Client: The target is a bacterial globin domain-containing protein, and the site mixes nonpolar side chains with glutamines and exposed backbone. How does a nanobody cover the greasy parts while satisfying the polar groups beside them?

The target sequence is: MSPDTTTHVQTSWEKIKPISEQAAQLFYGRLFEVYPEVRPMFKGDMKAQGRMLMAILSNAVDSLNKLEAIVQPVKNMGARHAGYGVNPGDYDKVAAALLWTLGQGLGDDFTPEVKAAWVEVYTLLADTMQAGAAEQAV

The starting nanobody is: QWQLVESGGGLVQAGGSLRLSCTASGFTISKSNMGWYRQTAGNEREWVAFILVTGITLYADSVKGRFTISRDNAKNTVYLQMNSLKPEDTAVYYCAANERTRLGEEHWGQGTPVTVSS

Predicted structure:
Amino acid sequence: MSPDTTTHVQTSWEKIKPISEQAAQLFYGRLFEVYPEVRPMFKGDMKAQGRMLMAILSNAVDSLNKLEAIVQPVKNMGARHAGYGVNPGDYDKVAAALLWTLGQGLGDDFTPEVKAAWVEVYTLLADTMQAGAAEQAV
Amino acid sequence: QWQLVESGGGLVQAGGSLRLSCTASGFTISKSNMGWYRQTAGNEREWVAFILVTGITLYADSVKGRFTISRDNAKNTVYLQMNSLKPEDTAVYYCAANERTRLGEEHWGQGTPVTVSS
Repeated sequence: MSPDTTTHVQTSWEKIKPISEQAAQLFYGRLFEVYPEVRPMFKGDMKAQGRMLMAILSNAVDSLNKLEAIVQPVKNMGARHAGYGVNPGDYDKVAAALLWTLGQGLGDDFTPEVKAAWVEVYTLLADTMQAGAAEQAV
Repeated sequence: QWQLVESGGGLVQAGGSLRLSCTASGFTISKSNMGWYRQTAGNEREWVAFILVTGITLYADSVKGRFTISRDNAKNTVYLQMNSLKPEDTAVYYCAANERTRLGEEHWGQGTPVTVSS
């Protein structure tokens, strides 16, 4: 992962962190509006899930300089999601809602370069989660 | 050098309306995510309404359908229109912005008290 990718993601995330609860509400609202078929996968308290999602994202973003340290935790998270019935295509739906949400919170700061950086990071995380799910199935 | 000044608070009967204003100086609100929070005695501040740089608005569940956030970039001012007020809305209301530091640090105004009598 290039230093430019890491810088773009970490710098933009610092602008989202102060509104993380609002961003989580916006993300789930967008996800369920555009992809209502995924709603049954999300059970329980949506406020608590939103805080958990933002904490997980923040930790992953903070660890971009030391990705080896988060590989196993991310794989374990992927294995748990496979137990919920998450399909590979569902990661793309989540990506679309996440990128849209970032764009709304960043406005003009969500440049093509920043967006490309987030796509690269999300793809790495999603691929790692799916690898963790595959390892548990063996 | 930057400043957020809230105004428009006061005493109102249940079912009434108030309009809060927040005027910024020292920075441009059009480049900030702007929001309103409220705080009752003995509790943490809770967010009430936000308007994002793109104009998307977000509301806490407790105020949806009753409160409307808006902004006027020419006046560098954010508004909170509060309708159908309830005694539970009694709080000190704070305006906040996070764009000023580029580190996402939030800063607050001094607050404007709102009391809703039954």

Consultant: Initially, the binder's CDR2 lies against target Ile19, Gln22, Leu26 and Gln104, while CDR1 reaches target Gly105 and CDR3 meets target Pro18. All structures and mutation effects here are inferred from computational predictions, not measured. Numbering runs sequentially along each chain, without an antibody scheme. Each round mutates the best binder so far, called the reference.

Client: Does binding survive asparagine 33 to aspartate intact?

Consultant: No, it is predicted to weaken sharply. In CDR1, Asn33 rests against target Ile19 and hydrogen-bonds to the backbone of target Gly105, whereas the variant has no reliable placement. Aspartate probably fails because it lacks the amide's hydrogen-bond donor and brings a charge beside a nonpolar group.

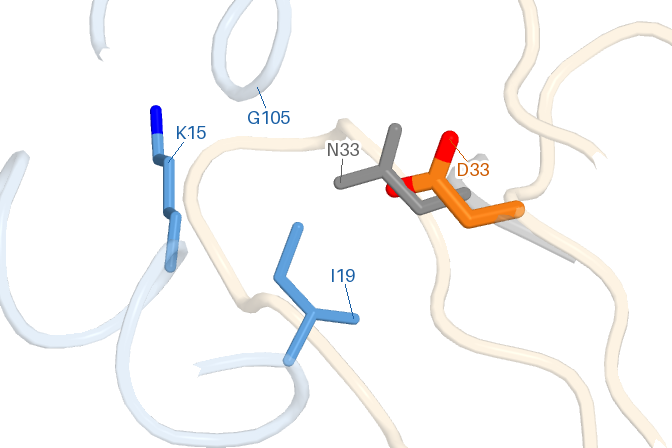
Asparagine 33 to aspartate, with the old side chain gray, the new one orange, and target Lys15, Ile19 and Gly105 blue. In every panel, a dashed line is a polar contact in that particular model; the text counts only contacts that most of the models share.

Client: What would you expect from leucine 52 to glutamine?

Consultant: Expect much weaker binding, most likely. Leu52 in CDR2 lies against target Gln104, and with glutamine the binding arrangement becomes uncertain. Although its partner has a polar tip, this position seems to need a nonpolar packing surface.

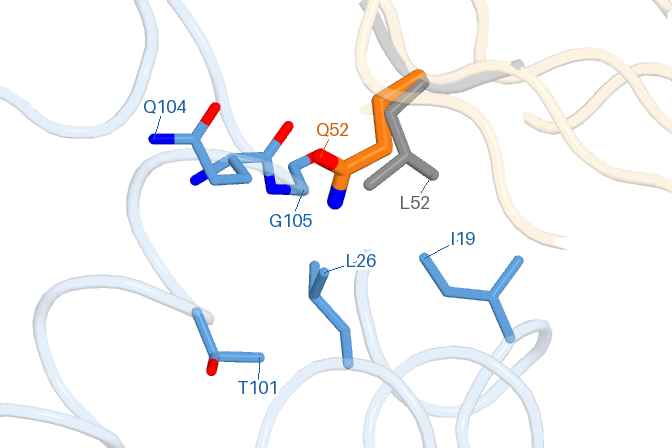
Leucine 52 to glutamine, overlaid on the reference pose near target Ile19, Leu26 and Gln104.

Client: Can asparagine 98 to serine be regarded as beneficial?

Consultant: Yes, it is predicted to be beneficial, and it becomes the reference. Asn98 in CDR3 hydrogen-bonds to the backbone of target Lys15 and leans on target Pro18, while serine only grazes target Pro18 and Ile19. Losing contacts does not explain a gain, though a smaller residue may let the loop settle more easily.

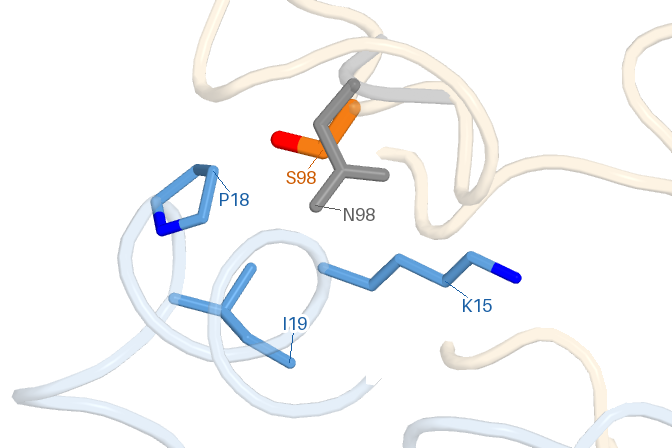
Asparagine 98 to serine, beside target Lys15, Pro18 and Ile19.

Client: Is combining threonine 54 to arginine, tyrosine 59 to phenylalanine and arginine 100 to tyrosine an improvement?

Consultant: Yes, a predicted improvement, and all three carry forward. In CDR2, Thr54 hydrogen-bonds to target Gln104; Arg54 lies along that residue and bonds instead to the backbone of target Gly103 and Gly107, at a helix end.

Binder position 59 loses its backbone hydrogen bond to target Gln25, and position 100 loses its contact with target Lys15 and salt bridge to target Asp109. Elsewhere, binder Lys31 gains a backbone hydrogen bond to target Lys15, binder Val53 meets target Gly105 and Leu106, and binder Trp47 leaves target Glu21. No single mutation can take the credit.

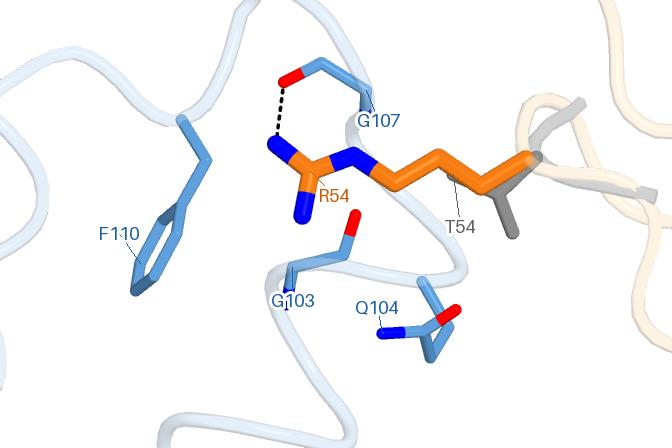
Threonine 54 to arginine, with target Gly103, Gln104, Gly107 and Phe110.

Client: Compared with that reference, does phenylalanine 50 to leucine improve binding?

Consultant: Yes, modelled binding improves, making this the new reference. Both side chains at this CDR2 position contact target Ile19 and Gln22, and binder Val53 now loses touch with target Leu106. Leucine may fit the available space better while keeping the contact hydrophobic.

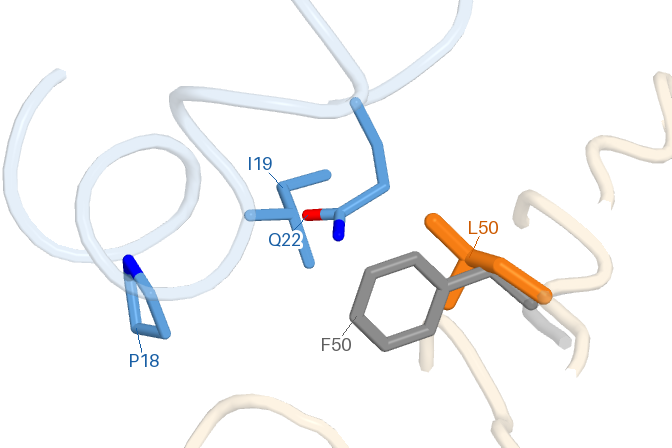
Phenylalanine 50 to leucine, facing target Pro18, Ile19 and Gln22.

Client: Suppose we revert arginine 54 to threonine. Is the binder poorer?

Consultant: No, it is predicted to be about as good, and the reference keeps arginine. Threonine trades the bonds to target Gly103 and Gly107 for bonds to the backbone and side chain of target Gln104, while binder Val53 leaves target Gly105. Either way of holding this helix end appears adequate.

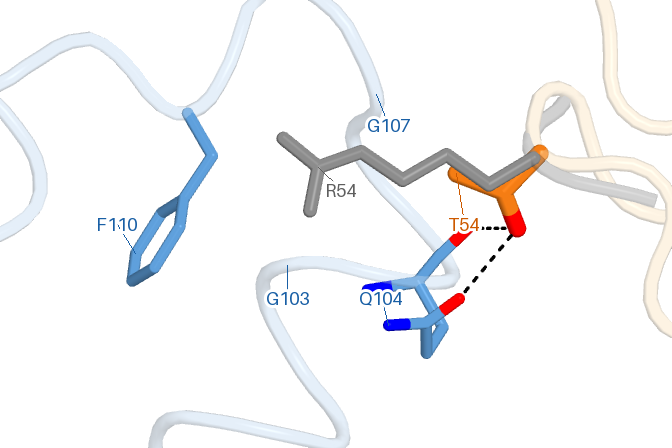
Arginine 54 to threonine, near target Gly103, Gln104 and Gly107.

Client: Does binding survive leucine 50 to tryptophan intact?

Consultant: No, computed binding weakens greatly. Leucine's fit against target Ile19 and Gln22 gives way to a complex with no dependable geometry. Since leucine also outperforms phenylalanine, limited room is the likely reason.

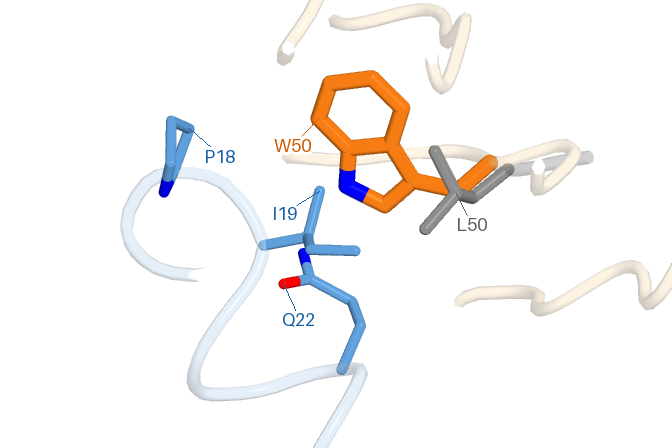
Leucine 50 to tryptophan, beside target Pro18, Ile19 and Gln22.

Client: What should I expect from arginine 102 to lysine?

Consultant: Expect roughly unchanged binding, so the reference stays. Arg102 in CDR3 rests on target Pro18, whereas lysine finds no lasting partner. That particular contact seems dispensable, at least when the positive charge is kept.

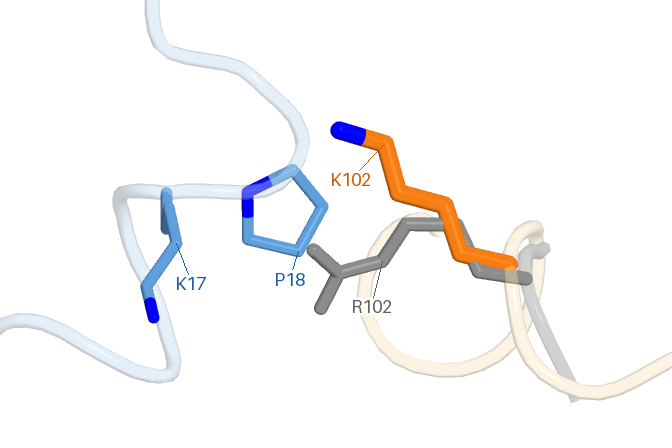
Arginine 102 to lysine, with target Lys17 and Pro18.

Client: Is serine 98 to glycine beneficial for engaging the target?

Consultant: No, it is predicted to be inconsequential, and serine stays. Both residues only brush target Pro18 and Ile19, although binder Asn33 regains its packing against target Ile19. The serine hydroxyl apparently adds little.

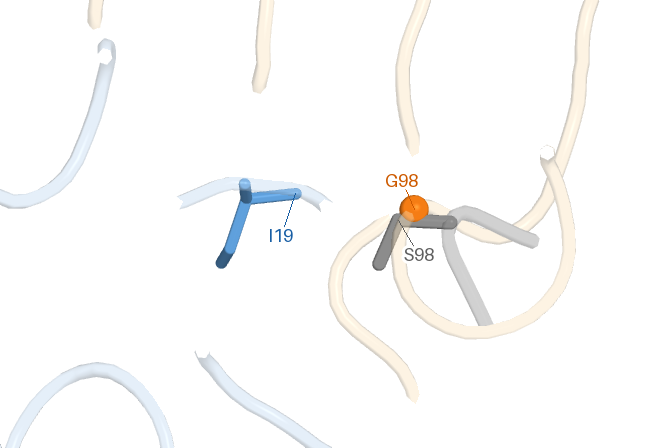
Serine 98 to glycine, near target Ile19.

Client: Is the variant with arginine 54 to threonine, phenylalanine 59 to tyrosine and serine 98 to arginine an improvement?

Consultant: No, it is a predicted step backward. Thr54 again bonds to target Gln104 in place of the glycines, binder Val53 loses target Gly105, and position 59 still only skims target Gln25. Arg98 gains a hydrogen bond to the backbone of target Pro18 and packs against target Ile19. Because Thr54 alone is neutral, bulk at 98 is a plausible cause, but this round does not isolate it.

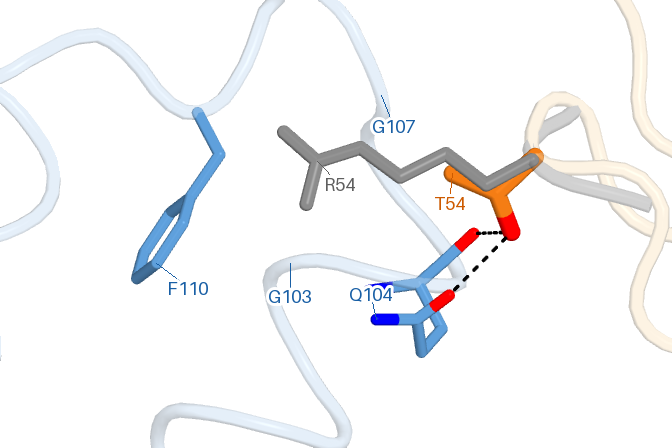
Arginine 54 to threonine, alongside target Gly103, Gln104, Gly107 and Phe110.

Client: Against the reference, does phenylalanine 59 to methionine improve binding?

Consultant: No, predicted binding is on a par, and phenylalanine stays. Either residue makes only glancing contact with target Gln25, suggesting that this edge of CDR2 does not need an aromatic ring.

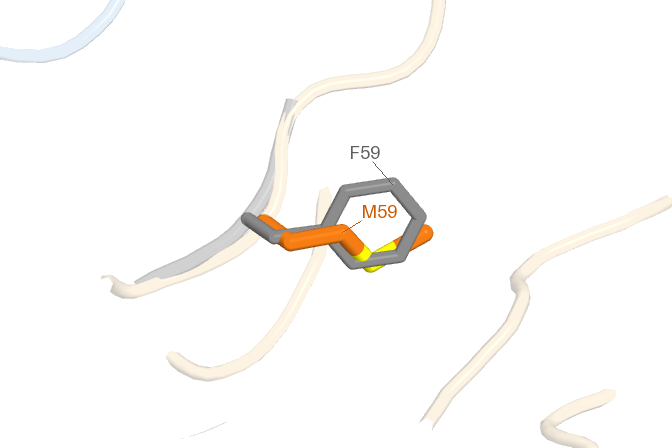
Phenylalanine 59 to methionine, with no target residue near enough to draw.

Client: Suppose leucine 50 to tyrosine, leucine 52 to tyrosine and valine 53 to asparagine are present. Is this a poorer binder?

Consultant: Yes, a far poorer one in the prediction. The original residues form a nonpolar CDR2 surface over target Ile19, Gln22, Gln104 and Gly105, and the variant cannot be placed with confidence. Added bulk and polarity probably spoil that fit, though each mutation's share is unknown.

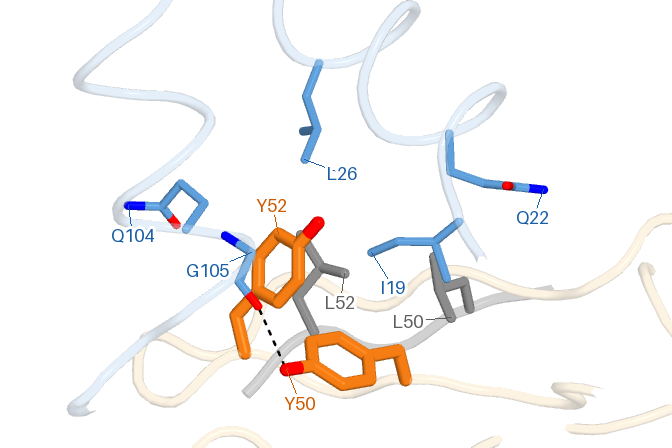
Leucine 50 to tyrosine and leucine 52 to tyrosine, facing target Ile19, Gln22, Leu26 and Gln104.

Client: Does binding survive leucine 50 to phenylalanine, isoleucine 56 to tryptophan and phenylalanine 59 to leucine intact?

Consultant: No, it is expected to weaken severely. Ile56 in CDR2 nestles against target Leu26, Trp100 and Gln104, and tryptophan keeps only the first two. Positions 50 and 59 retain their partners. Binder Trp47 regains target Glu21 and binder Val53 regains target Leu106, without rescuing the design. Crowding at 50 and 56 is a reasonable guess.

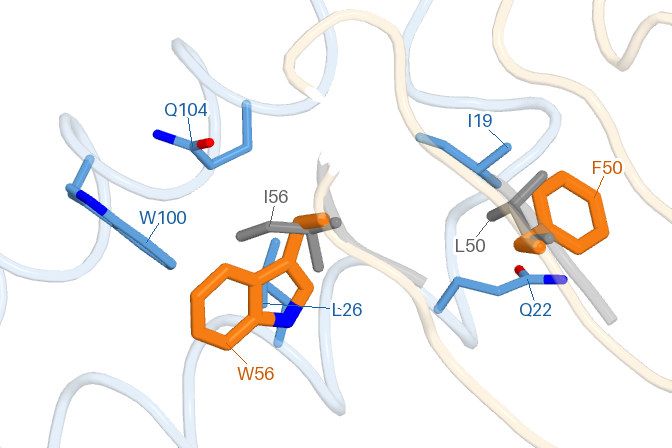
Isoleucine 56 to tryptophan and leucine 50 to phenylalanine, among target Ile19, Gln22, Leu26, Trp100 and Gln104.

Client: What would you expect with arginine 54 to asparagine?

Consultant: Expect far weaker binding, probably. Asparagine hydrogen-bonds to the side chain of target Gln104 but makes none of the backbone bonds that arginine or threonine does. Binder Lys31, Val53 and Ile56 also lose their respective contacts with target Lys15, Gly105 and Leu26. Packing against the helix end and bonding to its backbone may steady the wider interface; charge alone is an unlikely explanation, since threonine serves as well.

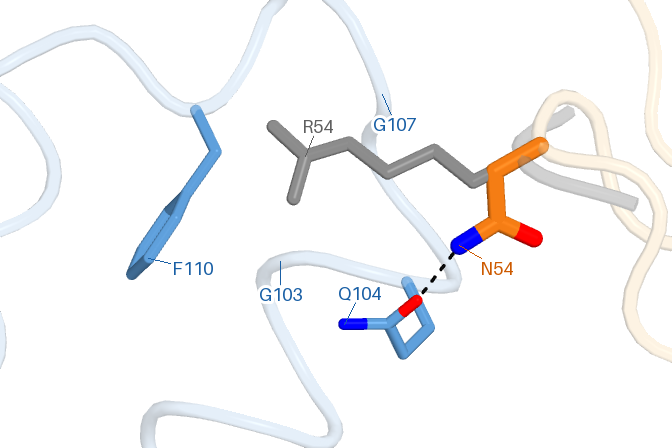
Arginine 54 to asparagine, beside target Gly103, Gln104 and Gly107.

Client: Can leucine 50 to phenylalanine, phenylalanine 59 to histidine and glutamate 99 to arginine together be regarded as beneficial?

Consultant: No, they are predicted to be strongly detrimental. Phe50 keeps leucine's partners, the His59 backbone bonds to target Gln25, and Arg99 loses glutamate's faint contact with target Lys15 and Pro18. Binder Asn33 and Trp47 gain packing, but binder Lys31 loses its bond to target Lys15, and binder Asp61 its salt bridge to target Lys47. Phe50 probably contributes, given its earlier comparison with leucine, but may not explain the whole loss.

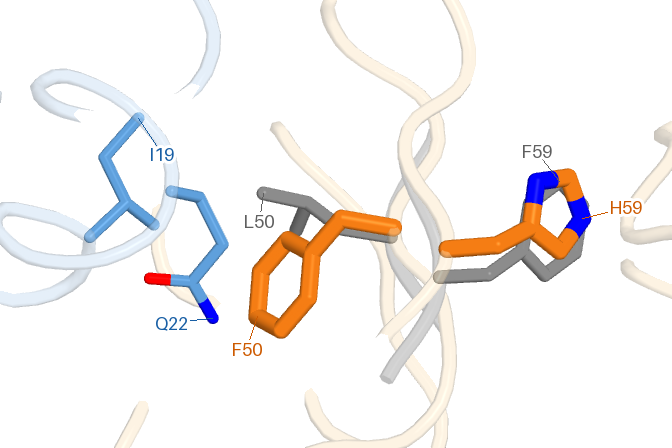
Leucine 50 to phenylalanine and phenylalanine 59 to histidine, with target Ile19 and Gln22.

Client: Is the variant with arginine 54 to asparagine, isoleucine 56 to threonine and threonine 101 to isoleucine an improvement?

Consultant: No, it is a large computed step backward, with no trustworthy binding arrangement. In the reference, Arg54 holds the helix end, Ile56 covers target Leu26, Trp100 and Gln104, and Thr101 in CDR3 grazes target Pro18. Asn54 is damaging by itself, and a smaller, more polar residue at 56 may compound that.

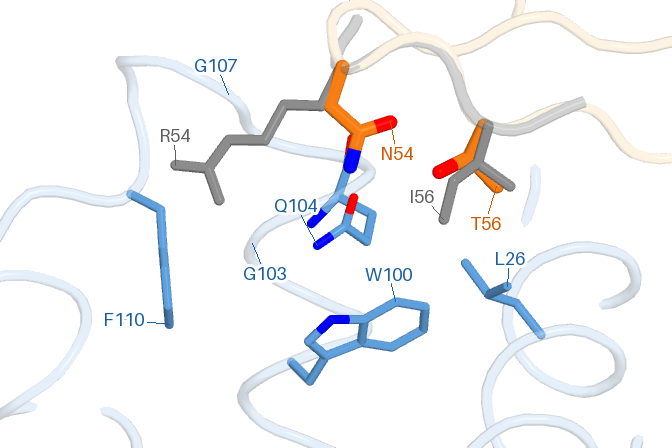
Arginine 54 to asparagine and isoleucine 56 to threonine, overlaid on the reference pose near target Leu26, Trp100, Gln104 and Gly107.

Client: Compared with the reference, does valine 53 to leucine improve binding?

Consultant: No, modelled binding is level, and valine stays. The contact shifts from target Gly105 to target Leu106 and Gly107, so this CDR2 position seems to have room for a slightly longer aliphatic side chain.

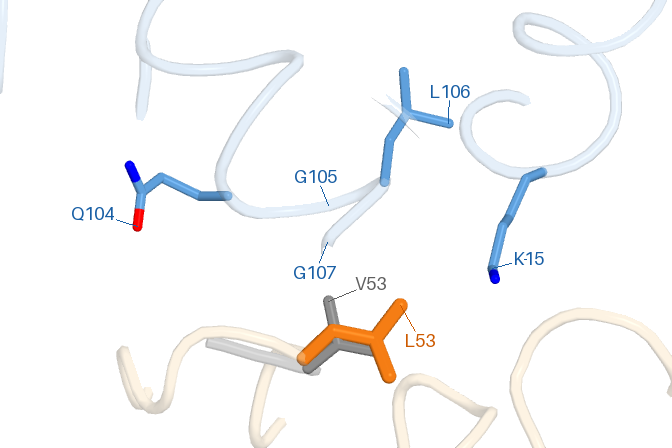
Valine 53 to leucine, near target Gly105, Leu106 and Gly107.

Client: Suppose we combine asparagine 33 to glutamine, phenylalanine 59 to tryptophan and arginine 102 to leucine. Does the binder become poorer?

Consultant: Yes, it is predicted to be much poorer, and no convincing complex emerges. In the reference, Asn33 bonds to the backbone of target Gly105, Phe59 skims target Gln25, and Arg102 rests on target Pro18. Positions 59 and 102 tolerate other substitutions, so glutamine's extra length is my suspect, although tryptophan or leucine could also be responsible.

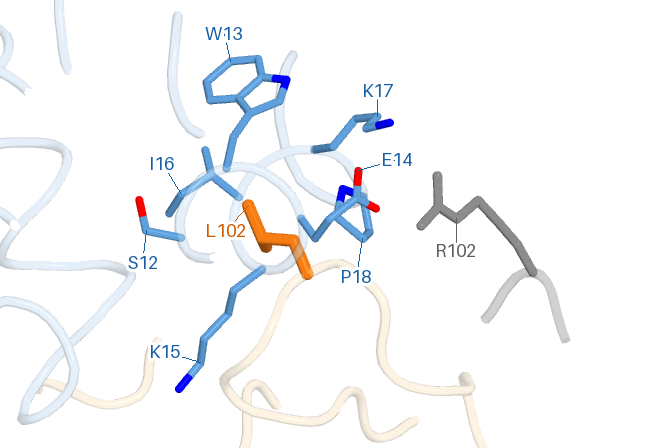
Arginine 102 to leucine, overlaid on the reference pose beside target Lys15, Lys17 and Pro18.

Client: Which design comes out best overall?

Consultant: The reference from round five, whose predicted binding is far better than the start's, with a confidently modelled interface. It carries phenylalanine 50 to leucine, threonine 54 to arginine, tyrosine 59 to phenylalanine, asparagine 98 to serine and arginine 100 to tyrosine.

Its sequence is: QWQLVESGGGLVQAGGSLRLSCTASGFTISKSNMGWYRQTAGNEREWVALILVRGITLFADSVKGRFTISRDNAKNTVYLQMNSLKPEDTAVYYCAASEYTRLGEEHWGQGTPVTVSS

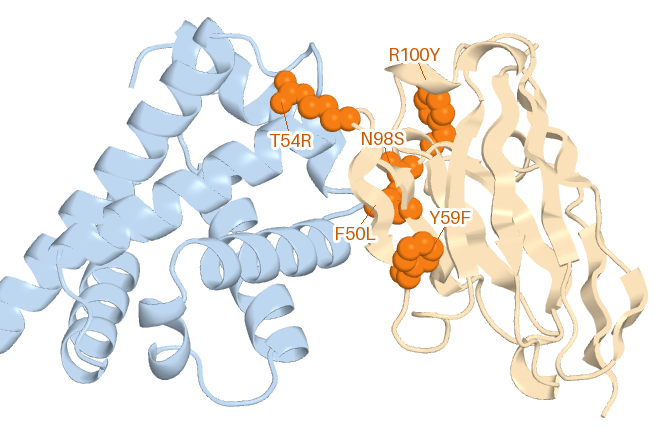
The whole final complex, with the target pale blue, the binder pale orange, and side chains that differ from the start as orange spheres.

Client: So what does this target want from a binder?

Consultant: The predictions favor a compact aliphatic CDR2 surface: binder Leu50 against target Ile19 and Gln22, binder Leu52 against target Gln104, and binder Ile56 and Leu58 around target Leu26, although these last two are never varied alone. Beside that surface, they favor hydrogen bonds to the target backbone from Gly103 to Gly107, supplied by binder Asn33 and by arginine or threonine at 54.

On the binder's periphery, they favor serine or glycine at 98, and accept leucine at 53, methionine at 59 and lysine at 102. They argue against aromatic bulk at 50, glutamine at 52, aspartate at 33 and asparagine at 54, and suggest that extra contacts at the edge do not make up for a poorer fit at the center.